Interviewer: The target is the BrnT family toxin from Burkholderiaceae, and the binder is a nanobody.
Target sequence: MRISFDPGKDVANNVKHGISLAMAAEIDWSDVMARPDTRSDYRELREIGFGFIGDRLYCVVFTQRGETFHVISLRKANMREVQDYAASY
Starting nanobody: EVQLVESGGGLVQAGGSLGLSCSASGLAVSTASTGWYRQAPGKQREFVARIFRRGTIIYADTVKGRFTISRDNAKNTVYLQMNSLKPEDTAVYYCSSRLGRGPPYWGQGTLVTVSS

This is the structural model for those sequences.
């Protein structure tokens, strides 16, 4: 699985969340649950995914470009999202 | 053919403890995400606890600190130890296992009744 991101988005994500978008490469993508992001009229289809880095659940917003996931944002999942992720099976 | 069979349900006094087992066949619990759910009469099924393939564990807030999920790969069994039981814990308990992003498999359930 290959990851890409815009350097400007990476800076913004680090300011906002304290996390580099490069950390998305450490997500276990084989277990990511994702759905289309229909909250806004994006020019390119975005997906909201939840996946683990180690024992911690993260929320990643991304778009799929061939075999590459282009990462737009990355943050730790909140408690409700962790509960929903675990319960949704 | 995948089968999940819950056992260990019964009648227990409030404040007591009960251990549930989920025995799997046709599926290795070491490769699955396995969760416990419960359904009380007249209510929707609710999440209790899940152990993920990699060993990460998540509990519902209502059971955290009282219930413990564990997995024995050699016995192909997932357990739910329930301590400090309350009448509100009365329900049919189900285990469910999922391989990757495939559909979940469900057991038939085991009844737990907690008397006041």
């Amino acid at each position: 699985m290959r990851i890409s991101f815009d350097p400007g988005k990476d800076v913004a994500n680090n300011v906002k969340h304290g996390i580099s978008l490069a950390m998305a490469a450490e997500i276990d993508w084989s277990d990511v649950m994702a759905r289309p992001d229909t909250r806004s009229d994006y020019r390119e289809l975005r997906e909201i995914g939840f996946g683990f880095i180690g024992d911690r659940l993260y929320c990643v917003v991304f778009t799929q470009r061939g075999e590459t996931f282009h990462v737009i944002s990355l943050r730790k999942a909140n408690m409700r999202e962790v509960q929903d992720y675990a319960a949704s099976y | 053919e995948v089968q999940l069979v819950e056992s260990g349900g019964g009648l227990v006094q409030a404040g007591g403890s009960l251990g549930l087992s989920c025995s799997a066949s046709g599926l290795a619990v070491s490769t699955a995400s396995t969760g416990w759910y419960r359904q009380a009469p007249g209510k929707q099924r609710e999440f209790v606890a899940r152990i993920f393939r990699r060993g990460t564990i998540i509990y519902a807030d209502t059971v955290k600190g009282r219930f413990t999920i564990s997995r024995d790969n050699a016995k192909n069994t997932v357990y739910l130890q329930m301590n400090s039981l309350k009448p509100e814990d009365t329900a049919v308990y189900y285990c469910s296992s999922r391989l990757g992003r495939g559909p979940p498999y469900w057991g038939q359930g085991t009844l737990v009744t907690v008397s006041s």
Every structure and every effect discussed here is computed, not measured: plausible, but unconfirmed. The first variant carries three substitutions in the nanobody, counting residues straight along its chain: phenylalanine 52 to valine and arginine 54 to tyrosine in CDR2, and arginine 98 to isoleucine in CDR3. How does it fare?

Designer: It is far inferior by the score, so the starting design stays the running best. There, the nanobody's Phe52 packs against the target's Phe52, Tyr85 and Ala86, Arg54 forms a salt bridge with the target's Asp28, and Arg98 packs on its Tyr89. The model finds no dependable placement for the variant, so its new contacts can't be read. Losing an aromatic ring and two positive charges together may be the cause, but the shares can't be separated.

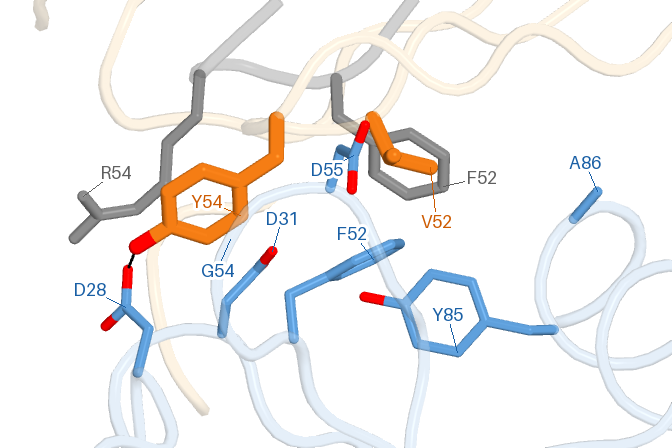
Nanobody substitutions phenylalanine 52 to valine and arginine 54 to tyrosine, old side chains gray and new ones orange, near the target's Asp28, Phe52, Tyr85 and Ala86 in blue. The close-ups each come from a single predicted structure, whose polar contacts are dashed; the discussion ignores those that don't recur across predictions.

Interviewer: Next, threonine 56 to arginine in CDR2, with leucine 99 to arginine and arginine 101 to tyrosine in CDR3.

Designer: This variant is a much poorer predicted binder, and none of it is kept. Thr56 packs on the target's Phe52 and hydrogen-bonds to its Asp55. Leu99 has no steady contact, and Arg101 only grazes Ser30 and Val32. With no reliable pose for the variant, the contacts don't show which substitution does the harm.

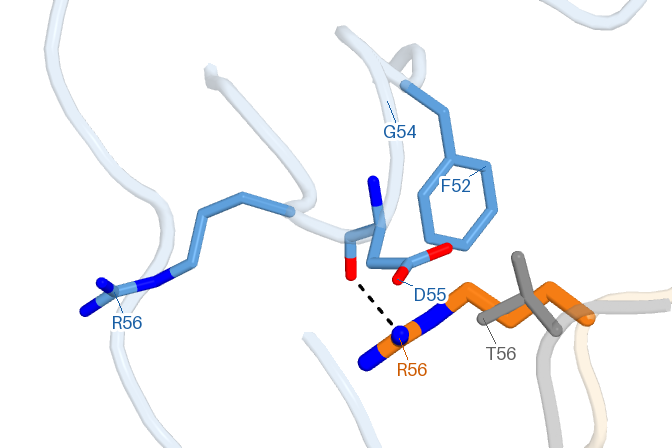
Nanobody substitution threonine 56 to arginine, near the target's Phe52, Gly54, Asp55 and Arg56.

Interviewer: Now a single substitution in CDR2: isoleucine 58 to valine.

Designer: By the score it is level with the running best, and it isn't adopted. Ile58 packs on the target's Val82 and Ala86; Val58 does too, and also meets Gln83. Elsewhere, the nanobody's Thr56 loses its hydrogen bond to Asp55. Both side chains are greasy and close in size, which probably explains the small effect.

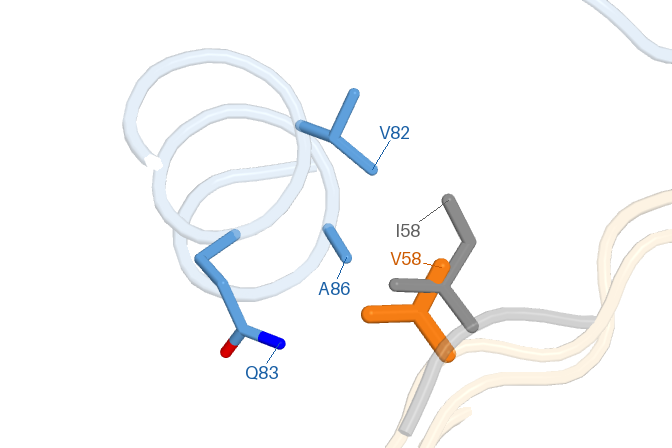
Nanobody substitution isoleucine 58 to valine, near the target's Val82, Gln83 and Ala86.

Interviewer: And tyrosine 59 to valine, also in CDR2?

Designer: That one is predicted to boost binding, and Val59 is carried forward in a new running best. The hydrogen bond from residue 59 to the target's Gln83 comes from the nanobody's backbone, and it survives the change of side chain. The nanobody's Asp61, in the framework, now also makes a backbone hydrogen bond to Gln83 and packs on it, while Arg50 gives up its bond to the backbone of Tyr89. The tyrosine's bulk was perhaps not needed here.

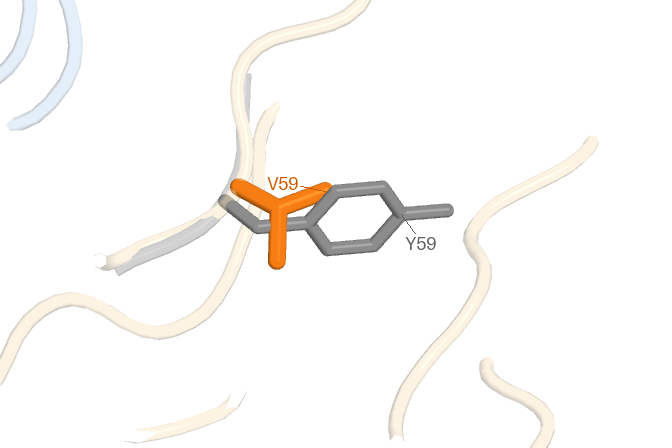
Nanobody substitution tyrosine 59 to valine, with no target residue close enough to be drawn.

Interviewer: The next variant pairs threonine 56 to serine with isoleucine 58 to glutamate, both in CDR2.

Designer: It is far inferior by the score, and the running best stands. Thr56 was packing on the target's Phe52 and Asp55 and hydrogen-bonding to Asp55; Ile58 was packed among Phe52, Val82 and Ala86. The variant has no trustworthy pose. A negative charge in that greasy pocket is a likely problem, though the serine may contribute.

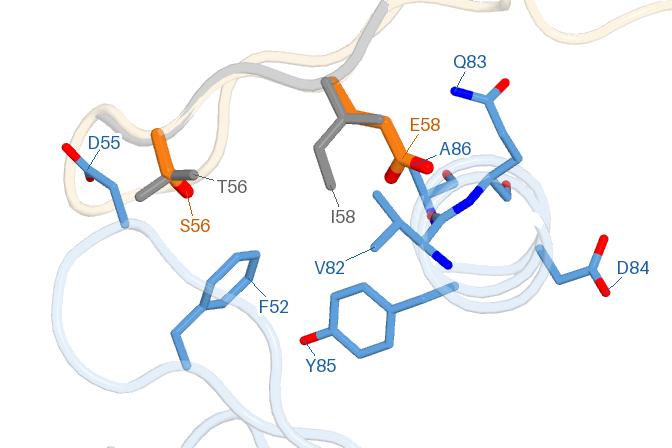
Nanobody substitutions isoleucine 58 to glutamate and threonine 56 to serine, laid onto the earlier design's pose, near the target's Phe52, Asp55, Val82 and Ala86.

Interviewer: In CDR3, arginine 101 to threonine, alone.

Designer: It is a poorer predicted binder, so Arg101 stays. In the running best, that arginine's side chain hydrogen-bonds to the backbone of the target's Val32. Thr101 makes only slight contact with Ser30 and Val32. The nanobody's Arg50 regains its bond to the backbone of Tyr89, but Asp61 loses its contacts with Gln83. The shorter side chain probably can't replace what the arginine did in this setting.

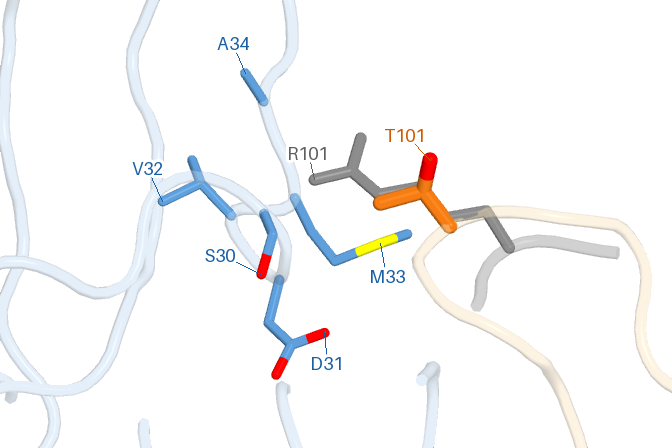
Nanobody substitution arginine 101 to threonine, near the target's Ser30, Asp31, Val32 and Met33.

Interviewer: Three together now: isoleucine 58 to valine in CDR2, and arginine 98 to aspartate and arginine 101 to methionine in CDR3.

Designer: Binding is predicted to diminish sharply, and nothing is kept. Arg98 had hydrogen-bonded to the backbone of the target's Tyr89 and packed on that residue, while Arg101 held the backbone of Val32. No confident placement replaces them. Valine 58 was harmless alone, so suspicion falls on the two lost arginines, without settling which matters more.

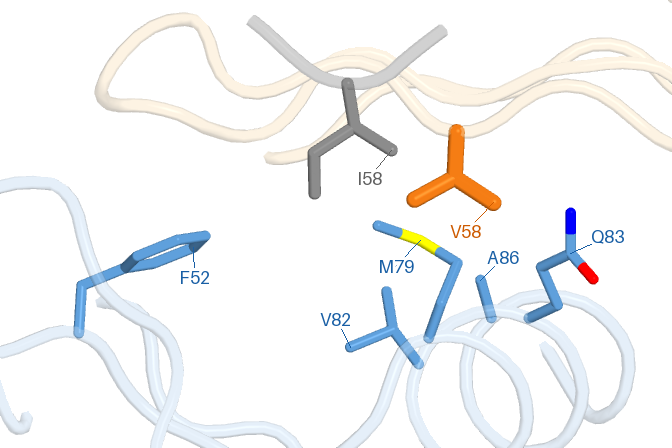
Nanobody substitution isoleucine 58 to valine, near the target's Phe52, Val82, Gln83 and Ala86.

Interviewer: Threonine 56 to serine again, this time with arginine 101 to methionine.

Designer: The result is a far poorer predicted binder, and the running best is unchanged. At stake were Thr56's contacts with the target's Phe52 and Asp55 and Arg101's hydrogen bond to the backbone of Val32. Methionine can't form that bond with its side chain, which may hurt, but the model gives no firm pose and the serine can't be cleared.

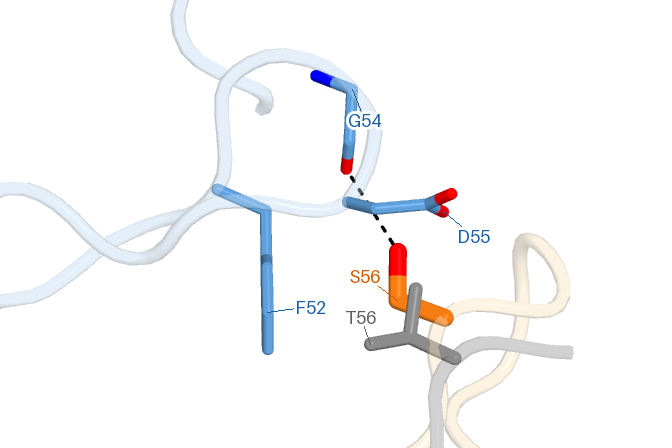
Nanobody substitution threonine 56 to serine, near the target's Phe52, Gly54 and Asp55.

Interviewer: Arginine 54 to serine in CDR2, with arginine 98 to leucine in CDR3?

Designer: Much inferior by the score; both arginines stay. Arg54 makes a salt bridge with the target's Asp28, and Arg98 bonds to the backbone of Tyr89 while packing on it. Neither new side chain carries a charge, a plausible reason for the drop, although the variant's own contacts remain unresolved.

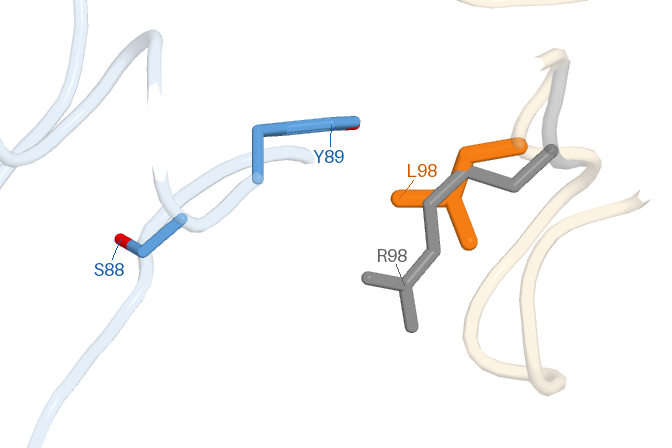
Nanobody substitution arginine 98 to leucine, laid onto the earlier design's pose, near the target's Ser88 and Tyr89.

Interviewer: Two in CDR2: arginine 50 to valine and phenylalanine 52 to glutamine.

Designer: This variant is predicted to diminish binding by a wide margin, and it is set aside. Arg50 hydrogen-bonds to the backbone of the target's Ala86 and packs on Ala86 and Tyr89. The nanobody's Phe52 sits against the target's Phe52, Tyr85, Ala86 and Tyr89. Valine can't make the side-chain hydrogen bond and glutamine has no aromatic ring, so either loss could matter. The model offers no sure pose to decide between them.

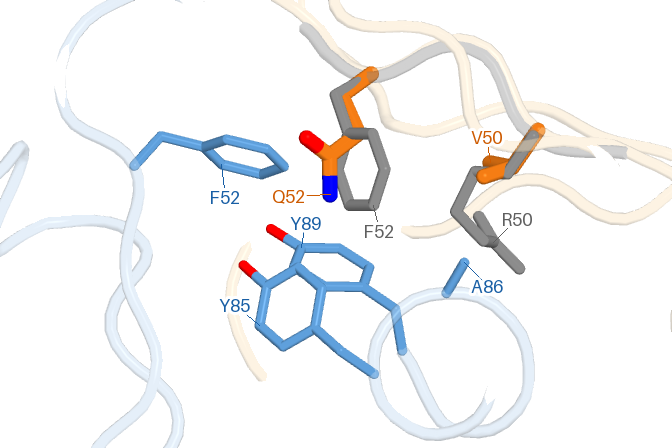
Nanobody substitutions phenylalanine 52 to glutamine and arginine 50 to valine, laid onto the earlier design's pose, near the target's Phe52, Tyr85, Ala86 and Tyr89.

Interviewer: Phenylalanine 52 to isoleucine, with arginine 98 to glutamine and arginine 101 to lysine.

Designer: Again a far poorer predicted binder, and all three original residues remain. The nanobody's Phe52 had its aromatic packing, Arg98 its hold on Tyr89, and Arg101 its bond to the backbone of Val32. Isoleucine is greasy but not aromatic, which may not be enough here. With three substitutions and no reliable pose, that stays a guess.

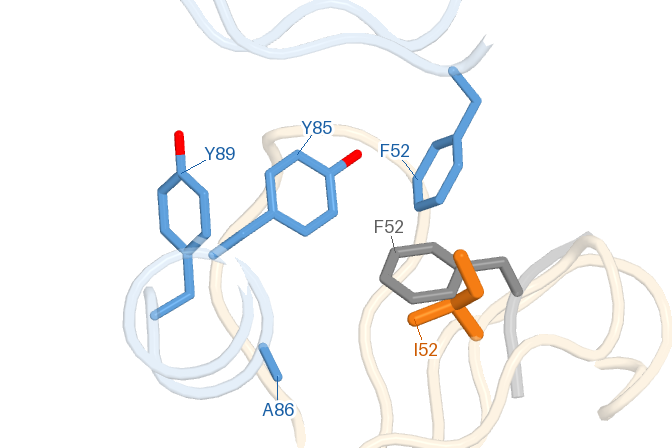
Nanobody substitution phenylalanine 52 to isoleucine, near the target's Phe52, Tyr85, Ala86 and Tyr89.

Interviewer: Arginine 54 to alanine, on its own.

Designer: Inferior by the score, so Arg54 is retained. The arginine's salt bridge with the target's Asp28 disappears, and Ala54 has no lasting contact to offer instead. As this is the only substitution, the lost charge pairing is the likeliest reason.

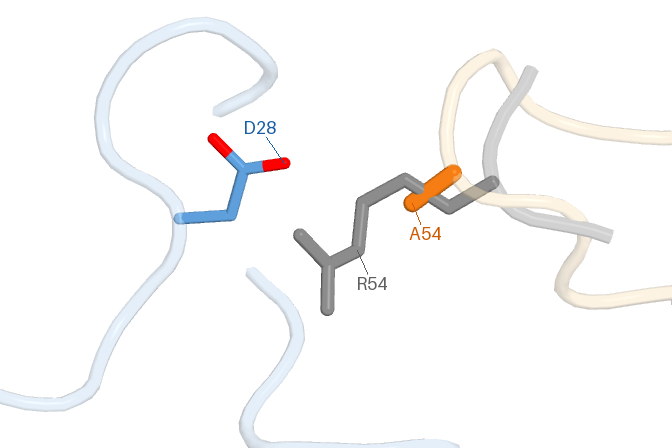
Nanobody substitution arginine 54 to alanine, near the target's Asp28.

Interviewer: Next, phenylalanine 52 to isoleucine and valine 59 to threonine in CDR2, with arginine 101 to tyrosine in CDR3.

Designer: Predicted binding falls steeply, and the running best holds. The contacts put at risk are the nanobody Phe52's packing, residue 59's backbone hydrogen bond to the target's Gln83, and Arg101's bond to the backbone of Val32. The lost aromatic ring is again a candidate, but the variant has no clear pose and the threonine can't be judged from it.

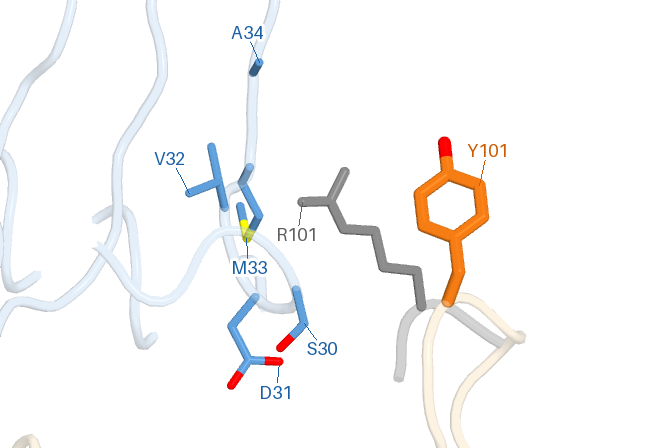
Nanobody substitution arginine 101 to tyrosine, laid onto the earlier design's pose, near the target's Ser30, Asp31, Val32 and Met33.

Interviewer: Threonine 56 to glutamine in CDR2, plus proline 104 to leucine in CDR3.

Designer: This pair is a better predicted binder, and both substitutions pass into the new running best. Gln56 still packs on the target's Phe52, but its side chain now hydrogen-bonds to the backbone of Gly54 instead of to Asp55. Pro104 had no steady contact, and Leu104 just brushes Tyr89. Glutamine's polar side chain suits this spot, it seems, though the pair can't be split.

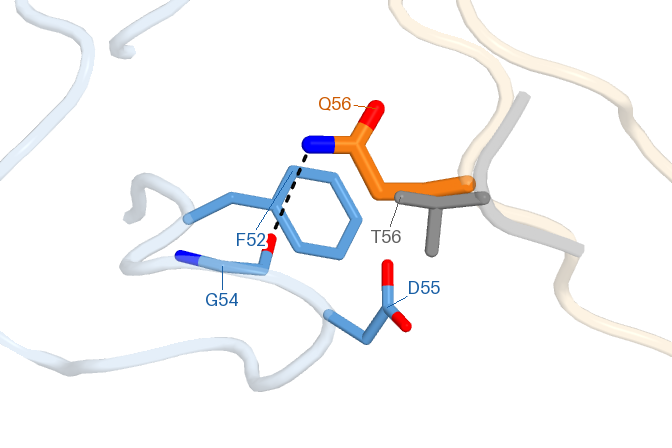
Nanobody substitution threonine 56 to glutamine, near the target's Phe52, Gly54 and Asp55.

Interviewer: Isoleucine 58 to valine, arginine 101 to threonine and proline 103 to glutamate, all at once?

Designer: Superior by the score, and all three are carried forward. Val58 keeps the packing on the target's Val82 and Ala86. Arg101's bond to the backbone of Val32 goes, but Thr101 now packs on Asp31 and Met33. Residue 103 has no steady contact before or after. Arg50 bonds to the backbone of Tyr89 once more, and Gly100 adds a backbone hydrogen bond to Tyr89. Threonine 101 did worse alone in an earlier background, so its value seems to depend on its surroundings; the contacts don't say which substitution drives the gain.

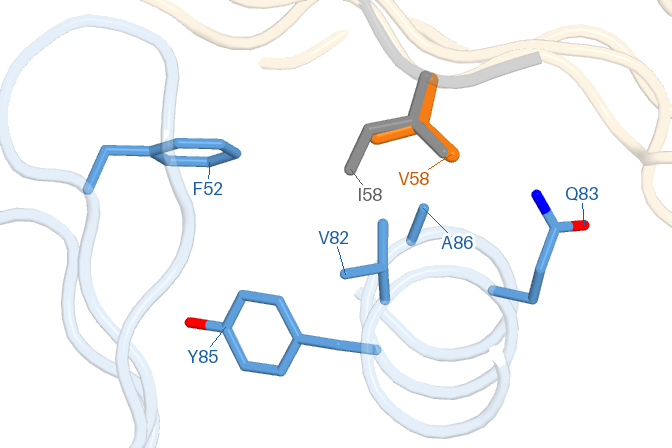
Nanobody substitution isoleucine 58 to valine, near the target's Phe52, Val82, Tyr85 and Ala86.

Interviewer: Glycine 100 to histidine, in CDR3.

Designer: It is a poorer predicted binder, and Gly100 stays. The glycine's backbone hydrogen bond to the target's Tyr89 is lost, and His100 finds no steady contact. The neighboring Thr101 also leaves Asp31 and Met33, while Arg54 gains some packing on Asp28. A bulky ring where there was no side chain may disturb this stretch of the loop.

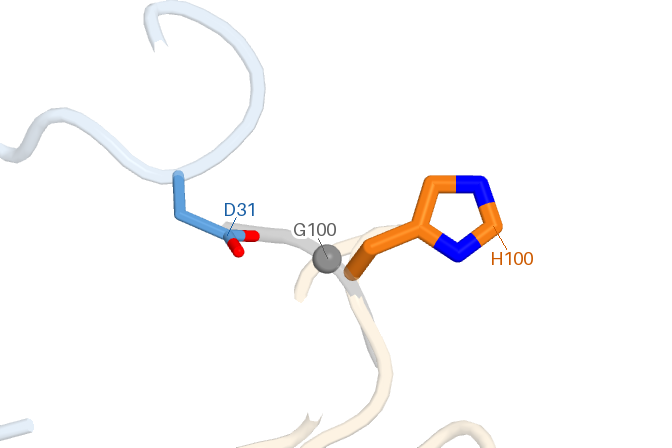
Nanobody substitution glycine 100 to histidine, near the target's Asp31.

Interviewer: And arginine 53 to isoleucine in CDR2 with threonine 101 to glutamate in CDR3?

Designer: Binding is predicted to diminish, and neither substitution is kept. Arg53 had salt bridges with the target's Asp28 and Asp31; Ile53 merely skims Asp31. Glu101 has none of Thr101's packing on Asp31 and Met33, and the hydrogen bonds from Arg50 and Gly100 to Tyr89 vanish too. Removing a positive charge and adding a negative one beside acidic residues fits the drop, but the two effects are not separated.

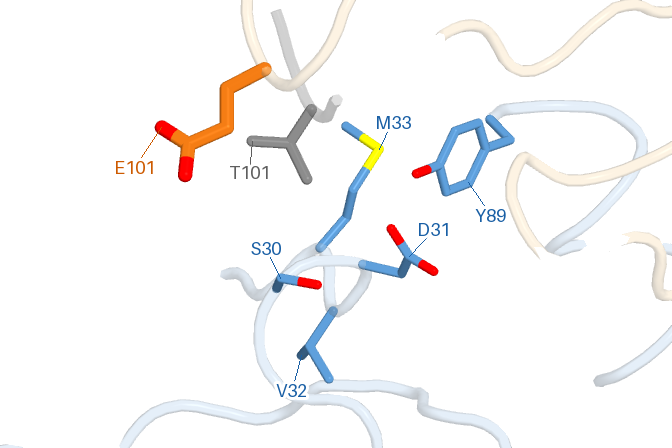
Nanobody substitution threonine 101 to glutamate, near the target's Ser30, Asp31, Met33 and Tyr89.

Interviewer: Which design stands as the overall best?

Designer: The running best with Gln56, Val58, Val59, Thr101, Glu103 and Leu104. It is far superior to the starting design by the score, and its modelled interface is confident.
Final design: EVQLVESGGGLVQAGGSLGLSCSASGLAVSTASTGWYRQAPGKQREFVARIFRRGQIVVADTVKGRFTISRDNAKNTVYLQMNSLKPEDTAVYYCSSRLGTGELYWGQGTLVTVSS

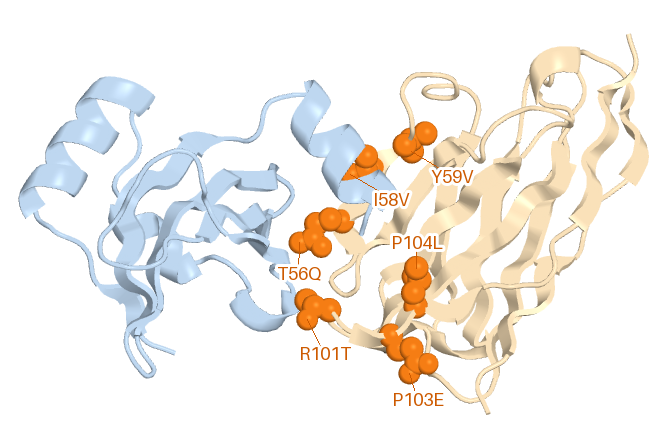
The whole final complex, target pale blue and nanobody pale orange, with the side chains that differ from the start as orange spheres.

Interviewer: What, then, does this target want from a binder?

Designer: The predictions favor positive charge facing the target's Asp28 and Asp31. Arg54 has the clearest support, since alanine alone weakens the predicted binding; Arg53 looks useful too, but was only replaced alongside another residue.

Beside that, they favor a greasy surface against the target's Phe52, Tyr85, Ala86 and Val82. Phenylalanine at 52 looks best kept: valine, glutamine and isoleucine all appear in losing variants, though never alone. At 58, isoleucine and valine both serve, while glutamate is best avoided.

Near the target's Tyr89, keeping Arg50 and Arg98 is the safer course, again on evidence from combined substitutions. Gly100 is best left without a side chain, as far as histidine shows. Position 56 seems to suit a polar side chain that can reach Gly54, as glutamine does, and position 59 does well with valine because its bond to Gln83 comes from the backbone. Position 101 depends on context: arginine and threonine each work in the right setting, while glutamate beside Asp31 looks unwise.